Designing a minibinder against YbgC

The target is the acyl-CoA thioester hydrolase YbgC from Coriobacteriia.

Target sequence: MRVCTPITIRYAETDMMGVVYHANYLLYFEDARTAFLEAIGFPYERIEKAGLVSPVVDLSVSFGEPLRYGDIATVRTRIISSRPTKTVYAYEVFKQGQDPDMARPCCTGRSTHCLVDAETFKPVSVKRALPELYARYAEVIEPEEGKDAAHGCAQKKEDGR

Starting binder: GLFLRVRLRVRGATEREIEEMEQFFEAVLERLSDHYTPYSYSQSVSEEGNKRVYRAEATLEYR

Folding the sequences together gives this model.
């Protein structure tokens, strides 16, 4: 499953030349992960209500062509790895008018999240603590190894046909 | 002990953008400081291909 999340670029997120500060892409990834969880029927609020939080513990980002004020951007998100203690998301940022299946993203990223008790911050197993979420991850995962079929956004079942 | 490793890797950042990423990484560590004590910390800037790469890593020990 791949989920596309539209990004509204605000003037406050840009420098004097209208270029988006790189730190704001991390907020776009967070919004995209939140949207992904909603799309699989397990919104982040359910994690919090269980007395848990899911912090990032590994983040990698590769910046290419900049985003600017006035651009319309989309983050395409998938889960590439799901282990009992860690989940890895992959993100691709595209400008409006780019074909995600053909264009080079202007930014790519990966985030690894653990699950911890909200009070103690000790790691817990997603499989043990949130077995429904763990099962949902297994249903939607798209590992980077092997060739993926061309996919549209998860907001549409199949590309245009 | 229980240890938590936190990592950040950024490719294609300017020096100004590296400073922003440093501030972000420090903020992540600060949010963990109620429960974890710094055990080790490192950062580096290098080049891979024609792109600048910033890396930061911290290992934290549970209090």
């Amino acid at each position: 499953m791949r989920v596309c999340t539209p990004i509204t670029i605000r003037y406050a997120e840009t420098d004097m030349m209208g270029v988006v500060y790189h730190a704001n892409y991390l907020l776009y990834f967070e919004d995209a992960r939140t949207a992904f969880l909603e799309a699989i029927g397990f919104p982040y609020e359910r994690i919090e209500k269980a007395g848990l939080v899911s912090p990032v513990v590994d983040l990698s980002v590769s910046f290419g062509e900049p985003l600017r004020y006035g651009d319309i951007a989309t983050v395409r998100t998938r889960i590439i790895s799901s282990r009992p203690t860690k989940t890895v998301y992959a993100y691709e940022v595209f400008k409006q008018g780019q074909d995600p299946d053909m264009a080079r993203p202007c930014c790519t990223g990966r985030s690894t999240h653990c699950l911890v008790d909200a009070e103690t911050f000790k790691p817990v197993s997603v499989k043990r603590a949130l077995p429904e979420l763990y099962a949902r991850y297994a249903e939607v995962i798209e590992p980077e190894e092997g060739k993926d079929a061309a996919h549209g956004c998860a907001q549409k079942k199949e590309d245009g046909r | 002990g229980l240890f938590l490793r936190v990592r950040l890797r950024v490719r294609g950042a300017t020096e100004r953008e590296i400073e922003e990423m440093e501030q972000f990484f420090e903020a992540v560590l600060e949010r963990l400081s109620d429960h974890y004590t710094p055990y080790s910390y490192s950062q580096s800037v290098s080049e891979e291909g024609n792109k600048r790469v910033y890396r930061a890593e911290a290992t934290l020990e549970y209090r």

Every structure and every effect on binding described here is a computed prediction, not a measurement.

Tyr62, in the binder's third strand, hydrogen-bonds to the backbone of target Thr120 and rests against Lys122. What does the substitution Y62H do?

Result: The modelled interface deteriorates sharply, and the starting design remains the running best. Histidine keeps both interactions, so the contacts alone do not explain the loss.

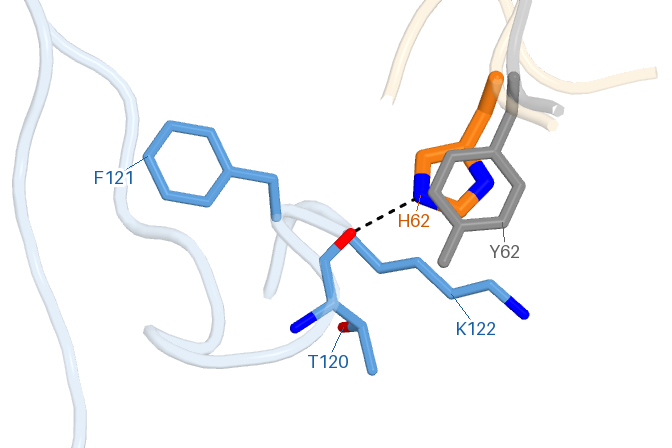
Y62H beside target Thr120, Phe121 and Lys122, with the old side chain gray, the new one orange and target residues blue. Here and below, any dashes link polar atoms that lie close in one sampled model; the text goes by what most predictions agree on, which may be fewer bonds.

The binder's loop residue His35 hydrogen-bonds to the backbone of target Glu119 and lies against Thr120 and Phe121. How does H35V fare?

Result: By the model, this design is much less likely to bind. Val35 finds no stable contact, and the binder sits differently. Valine's side chain cannot hydrogen-bond, which probably costs an anchor on this target loop.

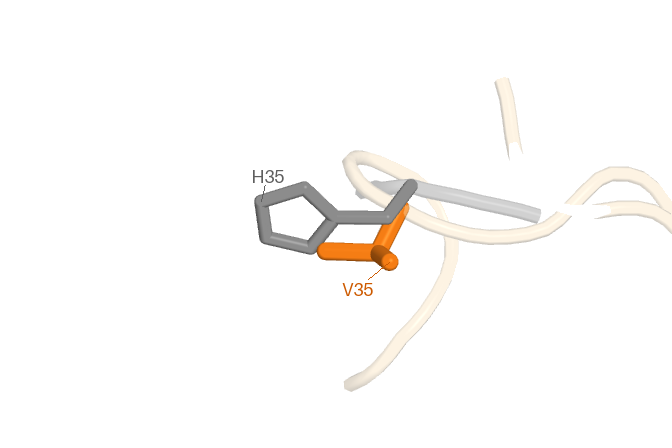
H35V, with the old binder laid onto the new pose and no target residue near enough to draw.

In the binder's helix, Met21 touches the target's helical residues His22, Ala23 and Leu26. What follows from M21L?

Result: The modelled interface is about as good as before, and methionine stays. Leucine loses those contacts, while binder Glu17 gains a hydrogen bond to the backbone of target His22, which may compensate.

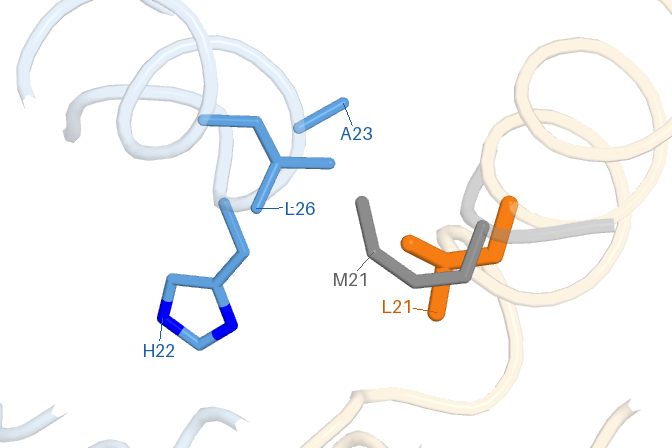
M21L with target His22, Ala23 and Leu26.

Lys51, in the binder's third strand, only grazes target Phe63 and Gly64. Does reversing its charge with K51E matter?

Result: Predicted binding hardly moves, so lysine is retained. Glutamate makes no lasting contact, suggesting that this position is peripheral.

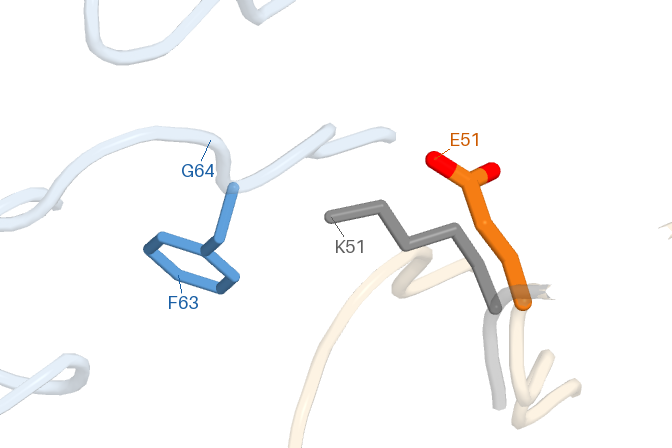
K51E with target Phe63 and Gly64.

Phe24, in the binder's helix, nestles against target Leu26 and Leu59. What happens when F24W enlarges the ring?

Result: The modelled interface improves, and this design becomes the running best. Trp24 keeps both leucines and also reaches target Val56, so the larger ring probably fills this hydrophobic patch more completely.

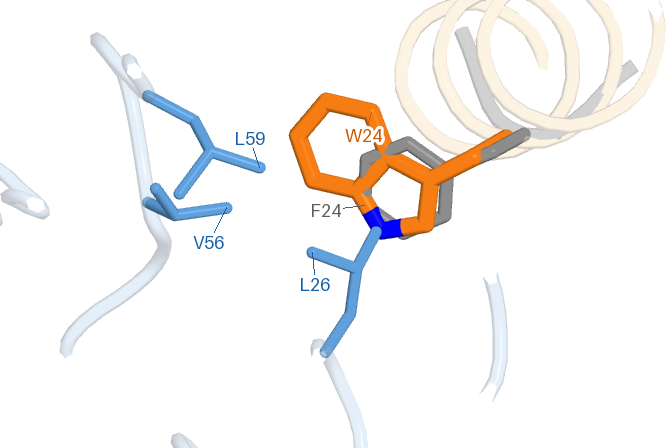
F24W with target Leu26, Val56 and Leu59.

Arg9, in the binder's first strand, forms backbone hydrogen bonds with target Leu59 and Val61 and touches Ser60. With Trp24 carried forward, what does R9G do?

Result: The design is far less likely to bind, by the model, and is dropped. Gly9 pairs with target Val61 and Phe63 instead. Flexible glycine is a poor strand former and may let the pairing slip out of register.

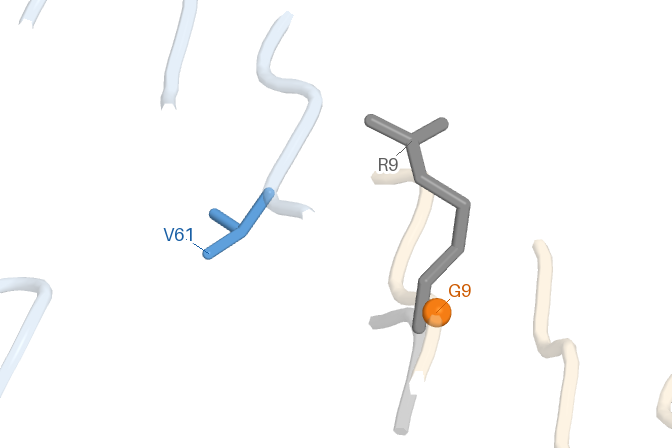
R9G with target Val61, the old binder laid onto the new pose.

In the running best, binder Tyr62 touches target Thr120 and Lys122 and bonds to the Thr120 backbone. How does Y62D, an acid beside that lysine, fare?

Result: The modelled interface deteriorates badly. Asp62 forms a salt bridge with Lys122, but the Thr120 bond disappears, as does the bond from binder His35 to target Glu119. Since histidine also fares poorly, tyrosine's combination of ring size and reach may be what suits this site.

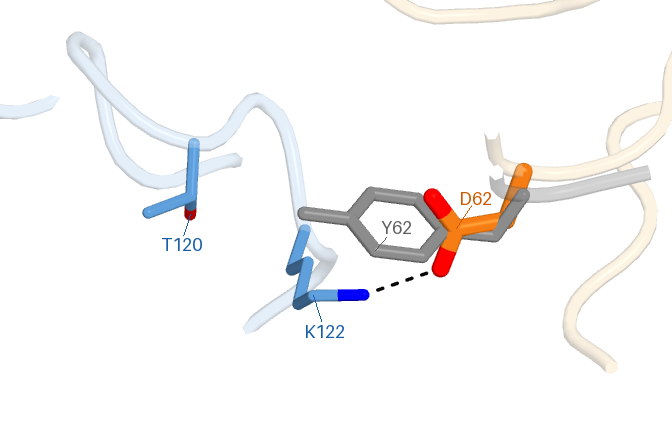
Y62D with target Thr120 and Lys122.

Arg11, in the binder's first strand, pairs backbone to backbone with target Val61 and Phe63 and leans on Ser62. What comes of R11K?

Result: The model finds binding about equally likely, and arginine stays. Lysine reproduces the contacts, as expected if the backbone does most of the work.

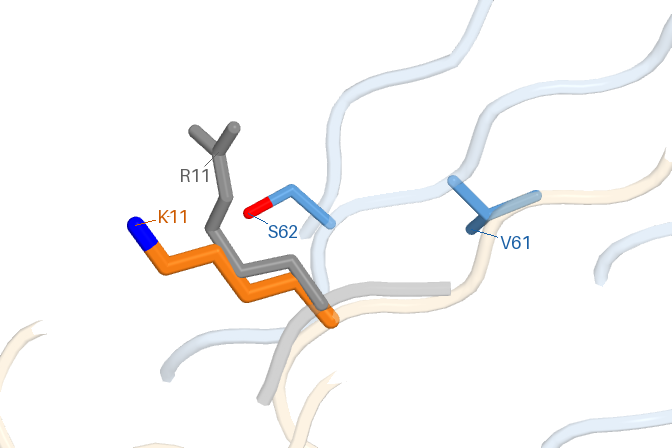
R11K with target Val61 and Ser62.

Leu8, on the same binder strand, sits against target Leu59. What does extra bulk from L8W do here?

Result: Binding becomes much less likely, by the model. Trp8 contacts target His22, Leu26 and Phe63 instead, with the binder in a different pose. The ring probably cannot fit where leucine does, so its new contacts come at the expense of the original arrangement.

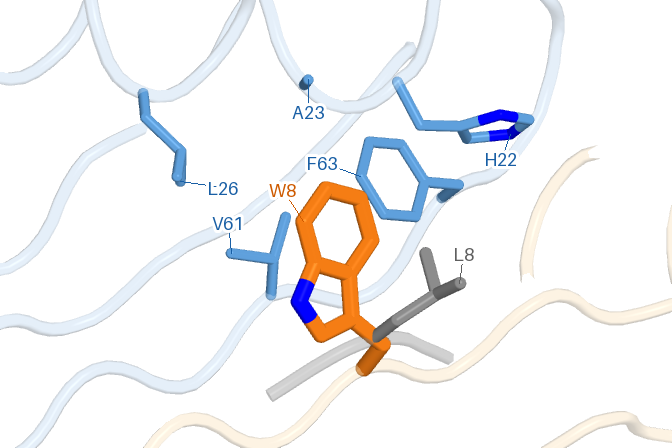
L8W with target His22, Ala23, Leu26, Val61 and Phe63, the old binder laid onto the new pose.

Arg16, in the binder's helix, has no consistent contact with the target. Does R16K make a difference?

Result: The modelled interface is essentially unchanged, and the substitution is not kept. Lysine preserves the charge and likewise finds no regular partner.

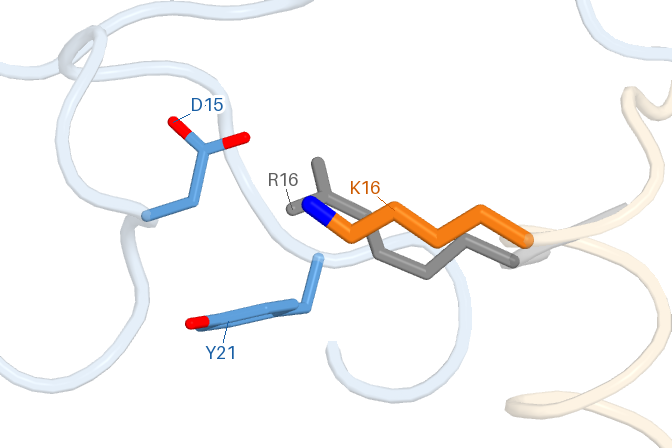
R16K with target Asp15 and Tyr21.

Tyr36, in the binder's second strand, lies against target Phe121 and hydrogen-bonds to its backbone. How does Y36V turn out?

Result: A large deterioration of the modelled interface follows. Val36 has no stable contact, and binder His35 and Tyr62 lose their bonds to the target backbone, although Tyr62 now touches Phe121. Tyr36 seems to support its neighbours' hold on this loop.

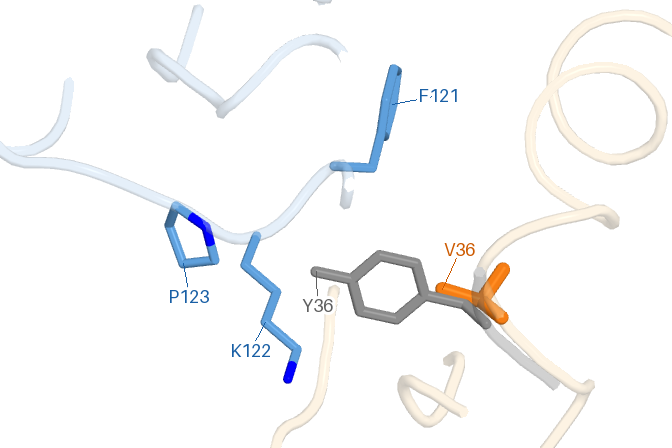
Y36V with target Phe121, Lys122 and Pro123.

Glu20, in the binder's helix, touches target Tyr21 and hydrogen-bonds to the backbone of His22 and Ala23. What is the effect of E20A?

Result: Predicted binding stays about level, and glutamate remains. Alanine merely brushes Ala23. The lost bonds may contribute little overall, perhaps because water competes for these polar groups.

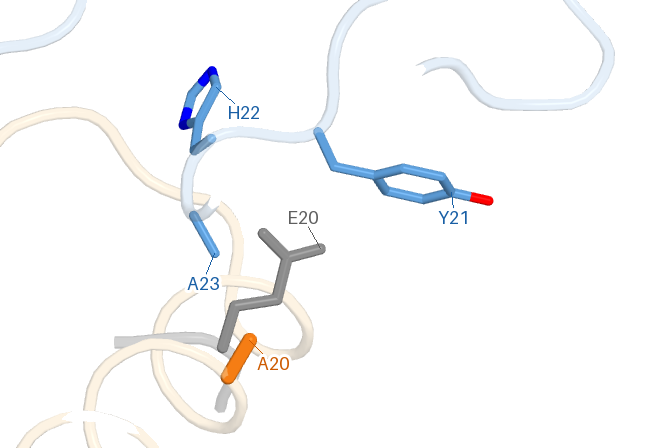
E20A with target Tyr21, His22 and Ala23.

Val10, in the binder's first strand, rests on target Phe63. What happens with the longer, polar side chain of V10Q?

Result: This design is far less likely to bind, by the model. Gln10 still touches Phe63 and adds a hydrogen bond to target His22, but the binder adopts another pose. A compact, strand-favoring hydrophobic residue probably fits better here.

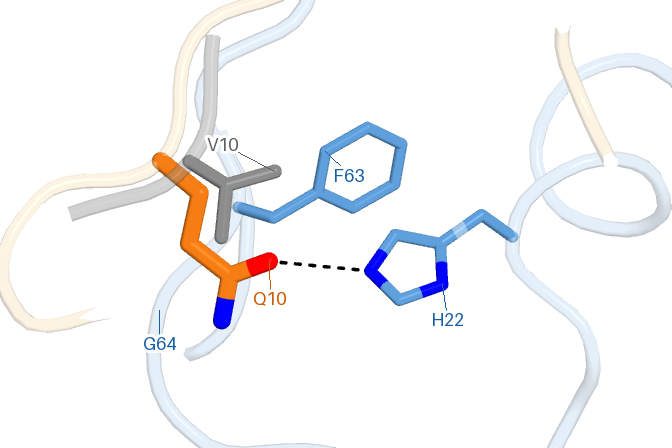
V10Q with target His22, Phe63 and Gly64, the old binder laid onto the new pose.

Leu32, in the binder's helix, contacts target Phe121. What does L32M change?

Result: The modelled interface holds steady, so leucine stays. Methionine keeps Phe121 and also reaches target Pro55, a gain that its greater flexibility may offset.

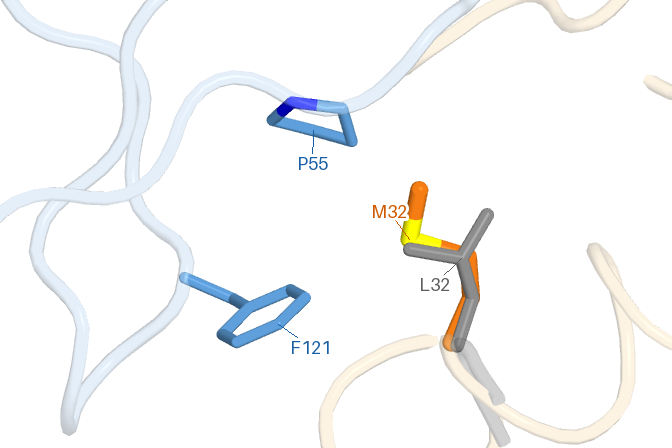
L32M with target Pro55 and Phe121.

Binder Tyr36 still touches target Phe121 and bonds to its backbone. How does Y36W compare?

Result: The design is about as likely to bind, by the model, and tyrosine is retained. Trp36 keeps the hydrogen bond and rests on target Pro123, which binder Leu2 no longer touches. Alongside the valine result, this suggests a need for an aromatic side chain that can hydrogen-bond.

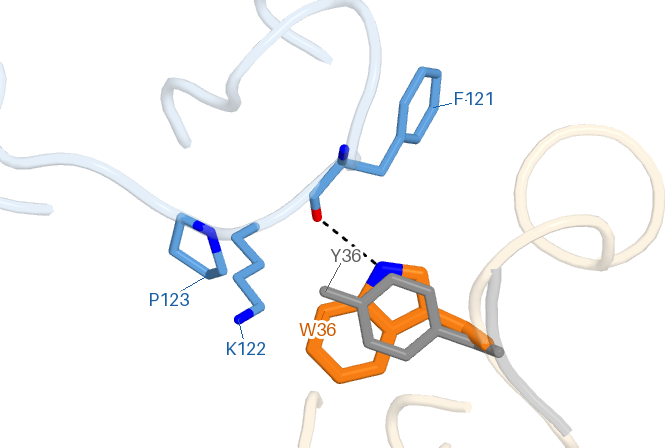
Y36W with target Phe121, Lys122 and Pro123.

Binder Arg11 pairs with the backbone of target Val61 and Phe63 and touches Ser62. What if R11T shortens it and removes its charge?

Result: Little changes in the modelled interface, and the running best stands. Threonine makes the same contacts, so neither length nor charge appears important here.

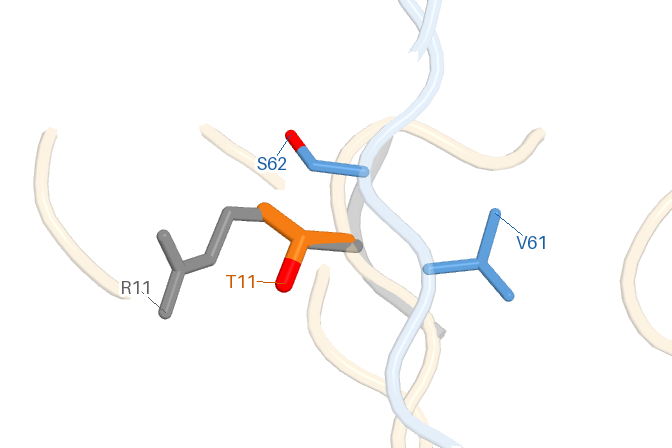
R11T with target Val61 and Ser62.

How does that same pairing of binder Arg11 with target Val61 and Phe63 respond to R11P?

Result: The modelled interface deteriorates severely. Pro11 only skims target Ser62 and Phe63, and the pose shifts. Binder Val6 and Arg7 lose their hold on target Val57, while binder Leu2 moves from target Pro123 to Val57, Cys114 and Phe121. Unlike arginine, lysine and threonine, proline lacks a backbone amide hydrogen, which probably breaks the strand pairing.

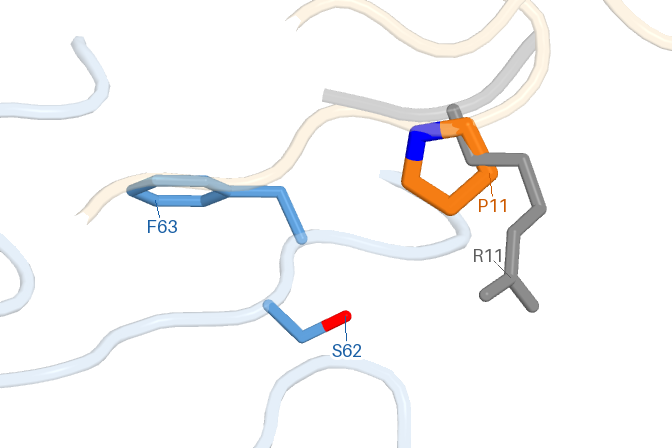
R11P with target Ser62 and Phe63, the old binder laid onto the new pose.

Glu17, in the binder's helix, touches target His22 and hydrogen-bonds to it. What does removing the side chain with E17G do?

Result: By the model, the design is more likely to bind, and it becomes the running best. Gly17 hardly reaches His22, but in the binder's nearby loop, Ala13 now meets target Phe63 and Thr14 meets His22. Removing the glutamate may let that loop settle closer.

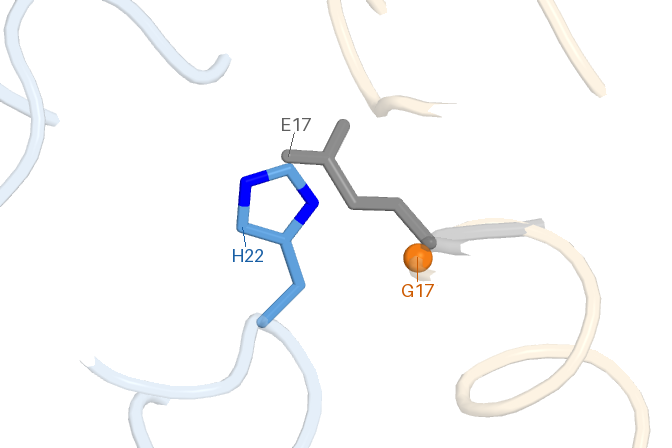
E17G with target His22.

The best design overall is F24W+E17G. Its modelled interface is much improved over the start and is predicted with confidence.

Final binder: GLFLRVRLRVRGATERGIEEMEQWFEAVLERLSDHYTPYSYSQSVSEEGNKRVYRAEATLEYR

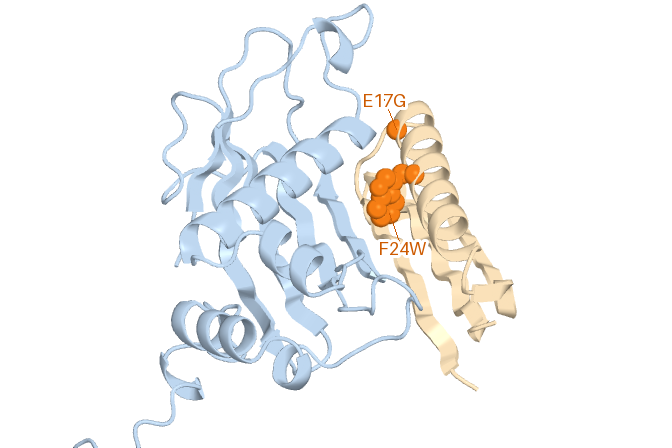
The final complex, with the target pale blue, the binder pale orange and the F24W+E17G positions as orange spheres.

The predictions favor a binder whose first strand pairs with the target strand from Val57 to Phe63, through the backbones of binder Arg7, Arg9 and Arg11. Arg7 also forms a salt bridge with target Asp58. Binder position 11 accepts lysine or threonine, but proline there and glycine at 9 are strongly disfavored. Between these, modest hydrophobic side chains are preferred: leucine over tryptophan at 8, and valine over glutamine at 10.

At the target loop from Glu119 to Pro123, the predictions favor rings that hydrogen-bond to the backbone: binder His35, tyrosine or tryptophan at 36, and Tyr62. They argue against valine at 35 or 36 and against histidine or aspartate at 62. In the binder's helix, they favor a large aromatic at 24, against target Leu26, Val56 and Leu59, and glycine at 17, near target His22. Binder positions 16, 20, 21, 32 and 51 tolerate the substitutions tried.